Substitutions in a nanobody against a thermonuclease family protein

This site on a thermonuclease family protein asks a binder to cover nonpolar side chains while accommodating the charged and polar groups between them. Two helices and a nearby loop present leucines, isoleucines and a phenylalanine among glutamates, serines and exposed backbone. Burying the nonpolar groups is generally favorable, whereas a polar group that loses its water needs a new partner.

The target sequence is MTDETDLYFYKATVRRVVDGDTVDLDVDLGMKCHVHERIRFNNFDAPETYGVKKDSEEYQRGLAAKIELQTLLPVGREVFVKTFKDKTGKYGRYIAQIFTGGINVGEFMVSSGHEK

The starting binder is a nanobody (VHH) with the sequence QVQLVESGGGLVQAGGSLRLSCGASGTTSRFESMGWYRQASGKQRELVASINSKGTAYYADSVKGRFTISRDNAKNTVYLQMNSLKPEDTAVYYCKALLMTRTDLPPYWGQGTQVTVSS

Folding the sequences together gives this model.
């Protein structure tokens, strides 16, 4: 029996890392249907790089987060994404968790010291 | 210049243990995170375990319960105790360290150490 925790769980391919907590994915919805979606982590919030000075600590920490995320999620890597469509900006980004290689990526980013 | 050097790799039979070490030199700054990635032949590099400066550790599901990461901040050294090794653990293991005071450079990587687990 499938319970509610199995809903909204999709295979996807990394298209690019946008910033330390935002990833563009090619999401396989099944039935030969694919969508390109911008995903923000529901369980991790990176320091900002947009609208902050490049010599600031916040910018530097945000860039470090982006670099780490790019290492985990290179272009073309297969991932699984669990989405929470009822949360944020239906015209901007979906809130989600991303999994690869048995790793919850958002949890990893927190444990690595990248949380805001 | 910062340099990471791994040691402790080798050949071991399934069910055996190895302890990897990675020492950092060329800085007195504390790394924000240190960790281990591995790469099997023909595959992409994958995270194995990481540990932050406060001692909080994260493990890939494939190694939870078998591997333990630890660090010695006074020595800028990270360790990976690998128990109950399986043939699928065969890979080159790379030490990685992130120095948060200089974030405009790539993370530091070691040269890698081969771990081979025979059945």
């Amino acid at each position: 029996m499938t319970d509610e925790t199995d809903l909204y769980f999709y295979k996807a391919t990394v298209r690019r890392v946008v910033d330390g907590d935002t990833v563009d994915l090619d999401v396989d919805l099944g039935m030969k249907c694919h969508v390109h979606e911008r995903i923000r982590f529901n369980n991790f919030d990176a320091p900002e790089t947009y609208g902050v000075k490049k010599d600031s600590e916040e910018y530097q920490r945000g860039l470090a987060a982006k670099i780490e995320l790019q290492t985990l999620l290179p272009v073309g890597r297969e991932v699984f994404v669990k989405t929470f469509k009822d949360k944020t900006g239906k015209y901007g980004r979906y809130i989600a968790q991303i999994f690869t290689g048995g790793i919850n990526v958002g949890e990893f980013m927190v444990s690595s010291g990248h949380e805001k | 210049q910062v340099q990471l050097v791994e040691s402790g790799g080798g050949l071991v039979q399934a069910g055996g243990s190895l302890r990897l070490s990675c020492g950092a030199s060329g800085t007195t700054s504390r790394f924000e995170s240190m960790g281990w990635y591995r790469q099997a032949s023909g595959k992409q590099r994958e995270l194995v375990a990481s540990i932050n400066s406060k001692g909080t550790a994260y493990y890939a599901d494939s190694v939870k319960g078998r591997f333990t990461i630890s660090r010695d901040n006074a020595k800028n050294t990270v360790y990976l105790q690998m128990n109950s090794l399986k043939p699928e653990d065969t890979a080159v293991y790379y030490c990685k360290a992130l120095l948060m005071t200089r974030t405009d450079l790539p993370p530091y990587w070691g040269q890698g150490t081969q771990v081979t687990v025979s059945s």

Numbering is sequential along each chain and follows no antibody scheme. All structures and all changes in binding are computational predictions, unconfirmed by measurement.

At the start, the binder's CDR3 lies against the target helix bearing Ile67 and Glu68, and its CDR2 meets the helix bearing Phe108 and Ser111. The framework also contributes: binder Tyr37 and Trp109 rest on target Thr71, and binder Leu47 on target Ile103 and Phe108. This design is the current lead, and each variant is made from and compared with the lead of the moment.

Changing binder Pro107 to Lys in CDR3 is expected to reduce affinity greatly. The proline sits against target Ile67, and with lysine no reliable binding arrangement emerges. A flexible, charged chain is probably a poor replacement for a compact ring beside this nonpolar residue. The lead is unchanged.

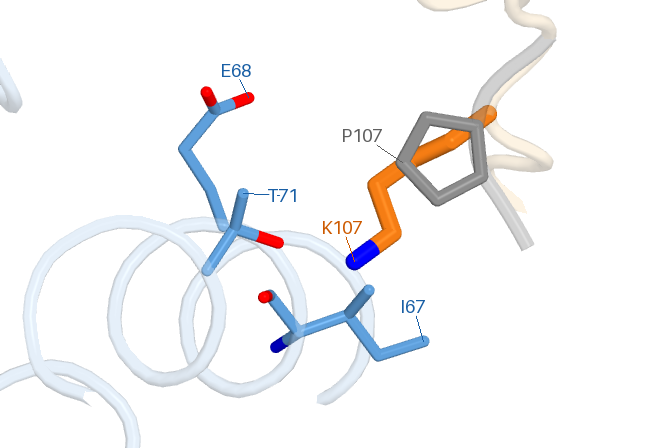
Binder Pro107 to Lys, overlaid on the earlier pose near target Ile67, Glu68 and Thr71, with the old side chain gray, the new one orange and target residues blue. Each close-up shows one of several predicted models, with close polar atoms joined by dashes; the text counts only contacts that most of the models share.

The variant with Lys96 to Glu, also in CDR3, ranks far worse and is dropped. Binder Lys96 forms a salt bridge with target Glu68, and the variant cannot be placed confidently on the target. Reversing the charge likely turns an attraction into repulsion between two carboxylates.

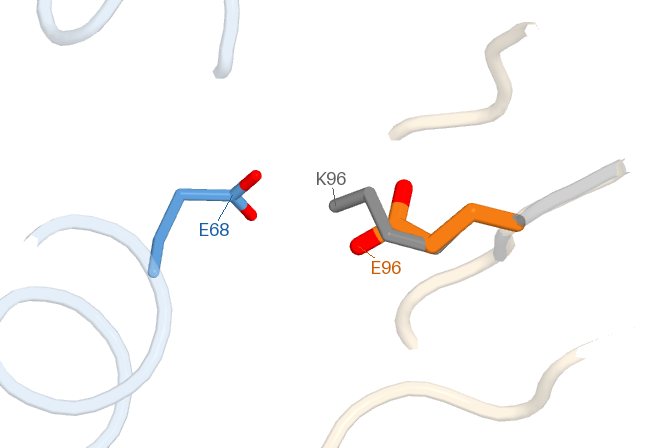
Binder Lys96 to Glu, overlaid on the earlier pose beside target Glu68.

With Pro107 to Arg, the binder ranks far worse than the current lead. The proline's contact with target Ile67 gives way to an uncertain pose. Like lysine, arginine brings length and positive charge while releasing proline's backbone constraint, and any of these could be responsible.

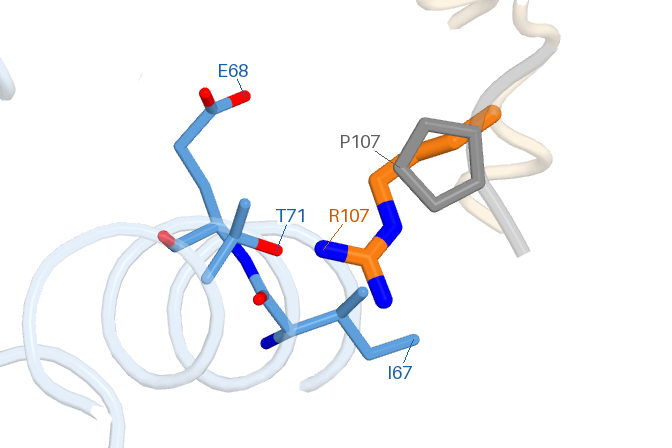
Binder Pro107 to Arg, overlaid on the earlier pose near target Ile67, Glu68 and Thr71.

Pairing Ser50 to Ala in CDR2 with Leu105 to Tyr in CDR3 is expected to reduce affinity sharply, and neither is kept. Binder Ser50 only grazes target Phe108, Ser111 and Ser112, while binder Leu105 has no persistent contact. The variant has no dependable pose, a loss that these sparse contacts do not explain.

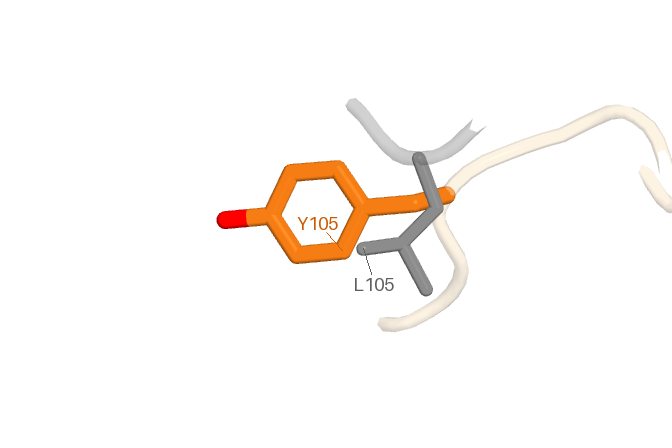
Binder Leu105 to Tyr, overlaid on the earlier pose, with no target residue close enough to draw.

Tyr58 to Arg in CDR2 ranks far worse. The binder's tyrosine lies against target Ile103, Glu107, Phe108 and Ser111 and hydrogen bonds to the backbone of target Asn104. Arginine could in principle pair with that glutamate, yet no convincing complex results. The patch appears to value an aromatic surface above a complementary charge.

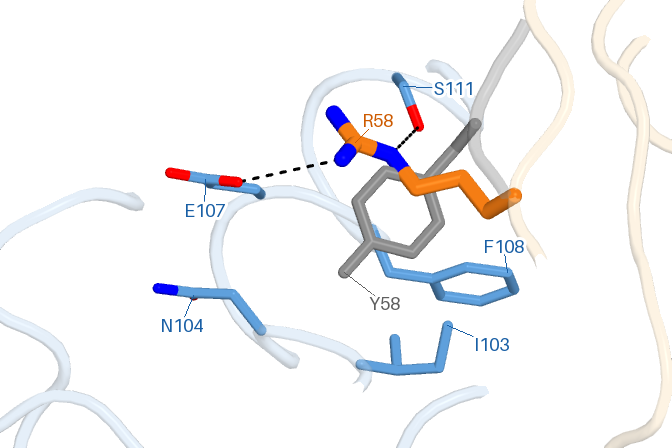
Binder Tyr58 to Arg among target Ile103, Asn104, Glu107, Phe108 and Ser111.

Substituting Pro107 to Ser is expected to reduce affinity by a large margin. Where the binder's proline met target Ile67, serine leaves the pose unresolved. Because serine is small and neutral, bulk and charge cannot account for all three results here. Loss of the ring's nonpolar contact or its rigidity fits them better.

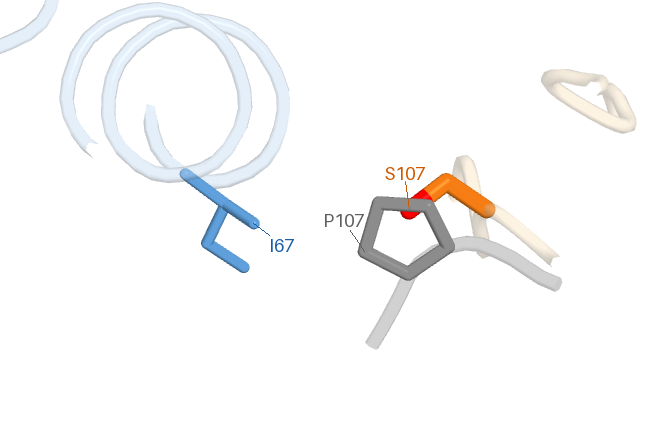
Binder Pro107 to Ser beside target Ile67.

A variant combining Tyr58 to Leu with Lys96 to Gln ranks far worse. It removes both the aromatic ring beside target Ile103 and Phe108 and the charge that pairs with target Glu68, and its placement is uncertain. Either loss could matter, so leucine cannot be judged separately.

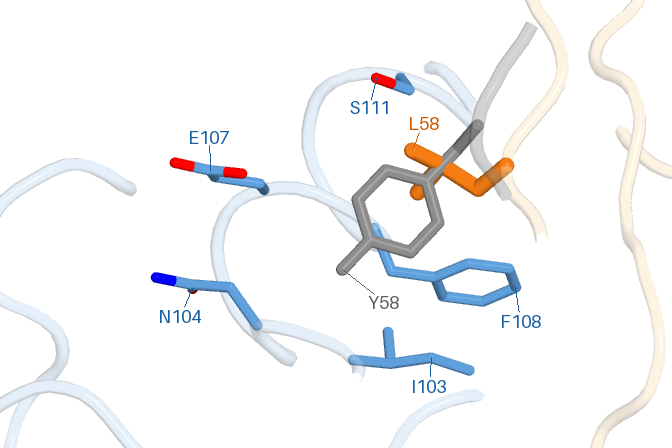
Binder Tyr58 to Leu among target Ile103, Asn104, Glu107, Phe108 and Ser111.

Together, Tyr58 to Gly and Leu98 to Phe rank far worse, leaving the starting design as the current lead. Glycine removes the whole side chain facing target Ile103 and Phe108, while phenylalanine enlarges a CDR3 residue that touches target His114. No clear pose emerges. An emptied patch and crowding are both plausible causes.

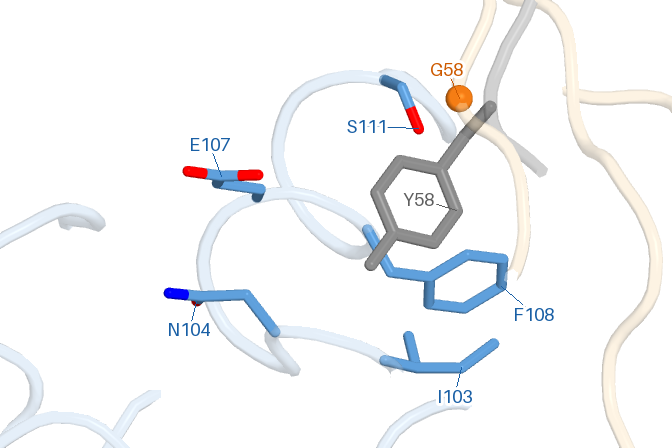
Binder Tyr58 to Gly among target Ile103, Asn104, Glu107, Phe108 and Ser111.

Tyr58 to Phe is expected to enhance affinity greatly, and this variant becomes the current lead. The ring keeps its contacts with target Ile103, Glu107, Phe108 and Ser111, but the hydrogen bond to target Asn104 is gone. That bond may not have repaid the cost of taking the hydroxyl out of water. A preference for a plain aromatic ring fits every variant at this position.

Other contacts shift too, and may contribute. Binder Ser33 leaves target Ser112 and replaces binder Tyr37 as a hydrogen bond partner of target Glu68. Binder Asn52 settles against target Ser112, and binder Leu98 against target Ile67.

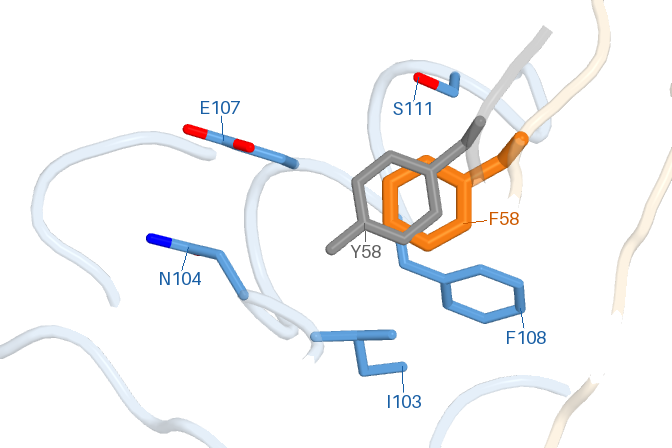
Binder Tyr58 to Phe among target Ile103, Asn104, Glu107, Phe108 and Ser111.

On this background, Asn52 to His in CDR2 with Asp104 to Gln in CDR3 ranks worse and is set aside. Binder Asn52 hydrogen bonds to the backbone of target Ser111. Histidine bonds to the backbone of target Ser112 instead and also reaches target Gly113. Binder position 104 only skims target Leu63 and Ile67 in either form, and binder Arg102 gains contact with target Gln60. The added contacts bring no net benefit, and the responsible substitution is unclear.

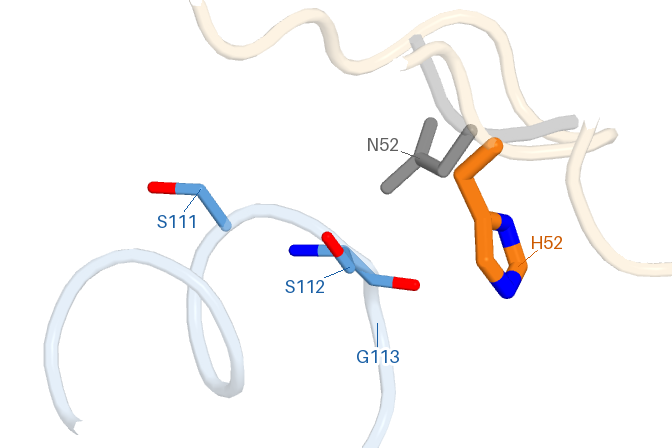
Binder Asn52 to His beside target Ser111, Ser112 and Gly113.

Asn52 to Asp alone is expected to reduce affinity steeply. Binder Asn52 touches target Ser112 and bonds to the backbone of target Ser111, whereas the variant finds no trustworthy pose. Aspartate is similar in size but charged, and its side chain cannot donate a hydrogen bond. This suggests that the backbone carbonyls at this helix end favor a neutral donor.

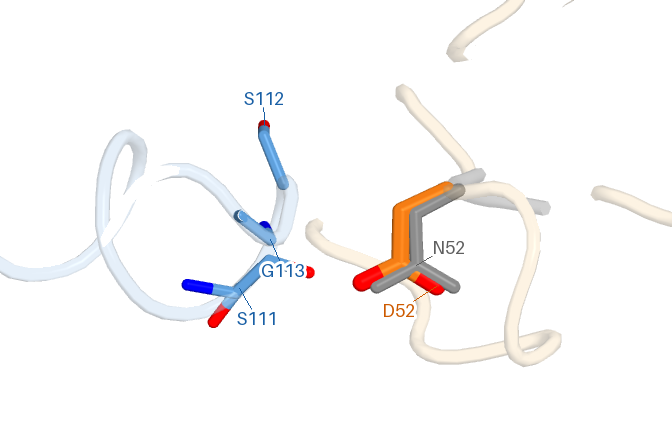
Binder Asn52 to Asp, overlaid on the earlier pose near target Ser111, Ser112 and Gly113.

Pro106 to Val in CDR3 ranks about level with the current lead and is not adopted. This proline only brushes target Ile67, and valine makes no lasting contact, although binder Leu105 now meets target Leu63. The ring seems more dispensable here than at binder position 107.

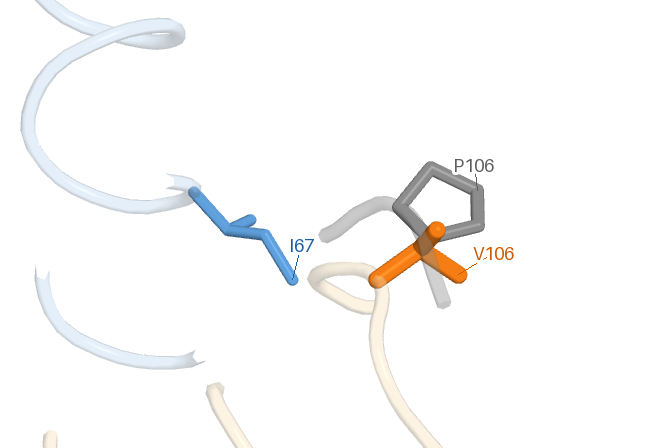
Binder Pro106 to Val near target Ile67.

Combining Ala57 to Pro in CDR2 with Leu105 to Ile in CDR3 is expected to enhance affinity, and both pass into the current lead. Binder position 57 has no regular target contact before or after, and position 105 stays at the fringe of target Ile67. The visible gain is at binder Met100, which now lies against target Leu63 and Ile67. A stiffer CDR2 or a reshaped CDR3 might help indirectly, but neither substitution can be credited alone.

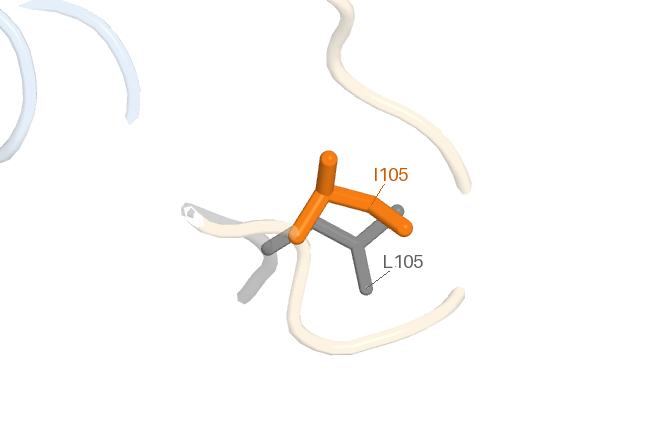
Binder Leu105 to Ile, with no target residue close enough to draw.

The variant carrying Phe31 to Leu in CDR1 and Thr101 to Gly in CDR3 ranks worse, so the lead stands. Binder position 31 has no stable contact in either form, and position 101 remains marginal to target Gln60. However, binder Leu98 loses target Ile67, and binder Met100 loses target Leu63 and Ala64. One or both original residues may support the loop shape that holds those side chains on the helix.

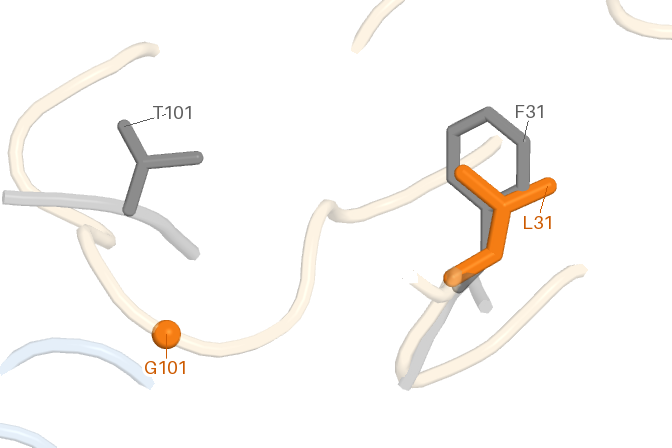
Binder Thr101 to Gly and Phe31 to Leu, with the old binder overlaid on the new pose and no target residue close enough to draw.

Met100 to Leu in CDR3 leaves predicted affinity essentially unchanged, and methionine stays. The binder's methionine covers target Leu63, Ala64 and Ile67, while leucine covers target Gln60, Leu63 and Ala64. This stretch of helix apparently accepts either medium-sized nonpolar side chain.

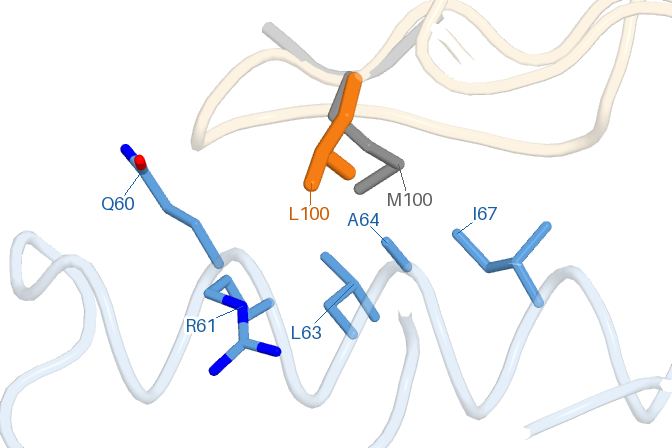
Binder Met100 to Leu near target Gln60, Arg61, Leu63, Ala64 and Ile67.

Introducing Glu32 to Arg in CDR1 with Thr56 to Ser in CDR2 is expected to reduce affinity greatly, and both are discarded. Binder Glu32 scarcely reaches target Ala64. Arginine touches target His114 but brings positive charge close to target Arg61. Binder position 56 loses a faint contact with target Ser111, and binder Met100 comes away from target Leu63, Ala64 and Ile67. Repulsion that disturbs the helix contacts is a reasonable explanation, though the arginine is not tested alone.

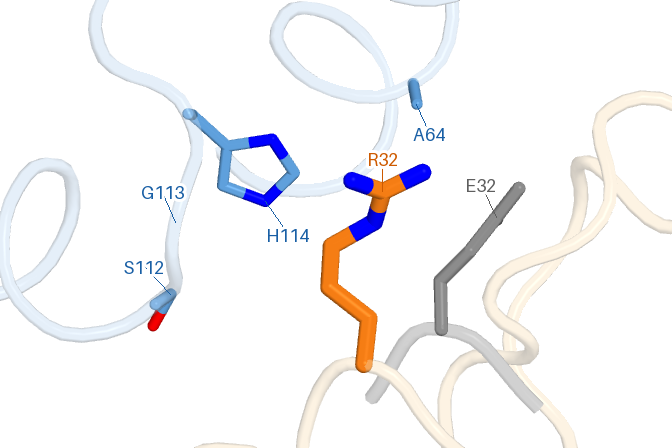
Binder Glu32 to Arg near target Ala64, Ser112, Gly113 and His114.

With Pro106 to Gly, the variant ranks better and becomes the current lead. Neither residue holds a steady target contact. Binder Ile105 gains target Leu63, binder Met100 loses target Ile67, and binder Asn52 moves its hydrogen bond from the backbone of target Ser111 to that of Ser112. Since valine made no difference in an earlier lead, the benefit may come from glycine's particular backbone freedom rather than simply from removing proline.

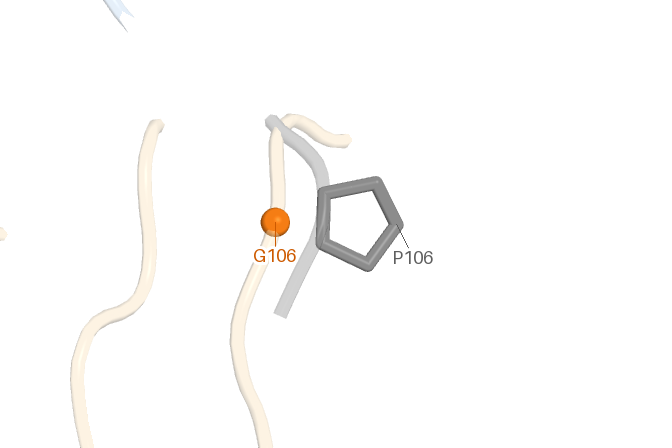
Binder Pro106 to Gly, with no target residue close enough to draw.

The best design overall carries Ala57 to Pro, Tyr58 to Phe, Leu105 to Ile and Pro106 to Gly. It ranks far better than the start, and its interface is predicted with confidence.

Its sequence is QVQLVESGGGLVQAGGSLRLSCGASGTTSRFESMGWYRQASGKQRELVASINSKGTPFYADSVKGRFTISRDNAKNTVYLQMNSLKPEDTAVYYCKALLMTRTDIGPYWGQGTQVTVSS

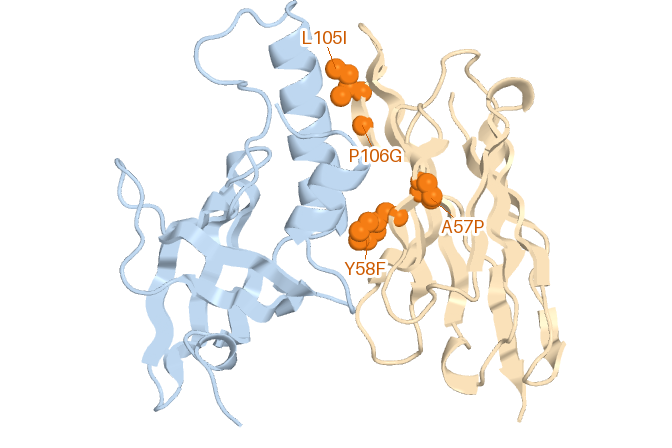
The whole final complex, with the target pale blue, the binder pale orange and side chains that differ from the start as orange spheres.

The predictions favor a binder with phenylalanine at position 58 against target Ile103 and Phe108, lysine at 96 paired with target Glu68, and proline at 107 on target Ile67. They also favor a neutral donor, asparagine, at binder position 52 beside the backbone of target Ser111 and Ser112. Nonpolar binder residues at 98, 100 and 105 cover target Leu63, Ala64 and Ile67, with methionine or leucine serving at 100. Glycine at binder position 106, and Pro57 together with Ile105, appear to help through loop shape.

The framework completes the modelled interface, though its preferences are untested. Binder Tyr37 and Trp109 meet target Thr71, binder Leu47 covers target Leu72, Ile103 and Phe108, and binder Gln44, Arg45 and Asp61 hydrogen bond to target Glu78, Arg77 and Gly102, respectively. On the binder, the predictions disfavor negative charge at 52 or 96, loss of the aromatic ring at 58, polar or charged replacements at 107 and, less certainly, positive charge at 32 near target Arg61.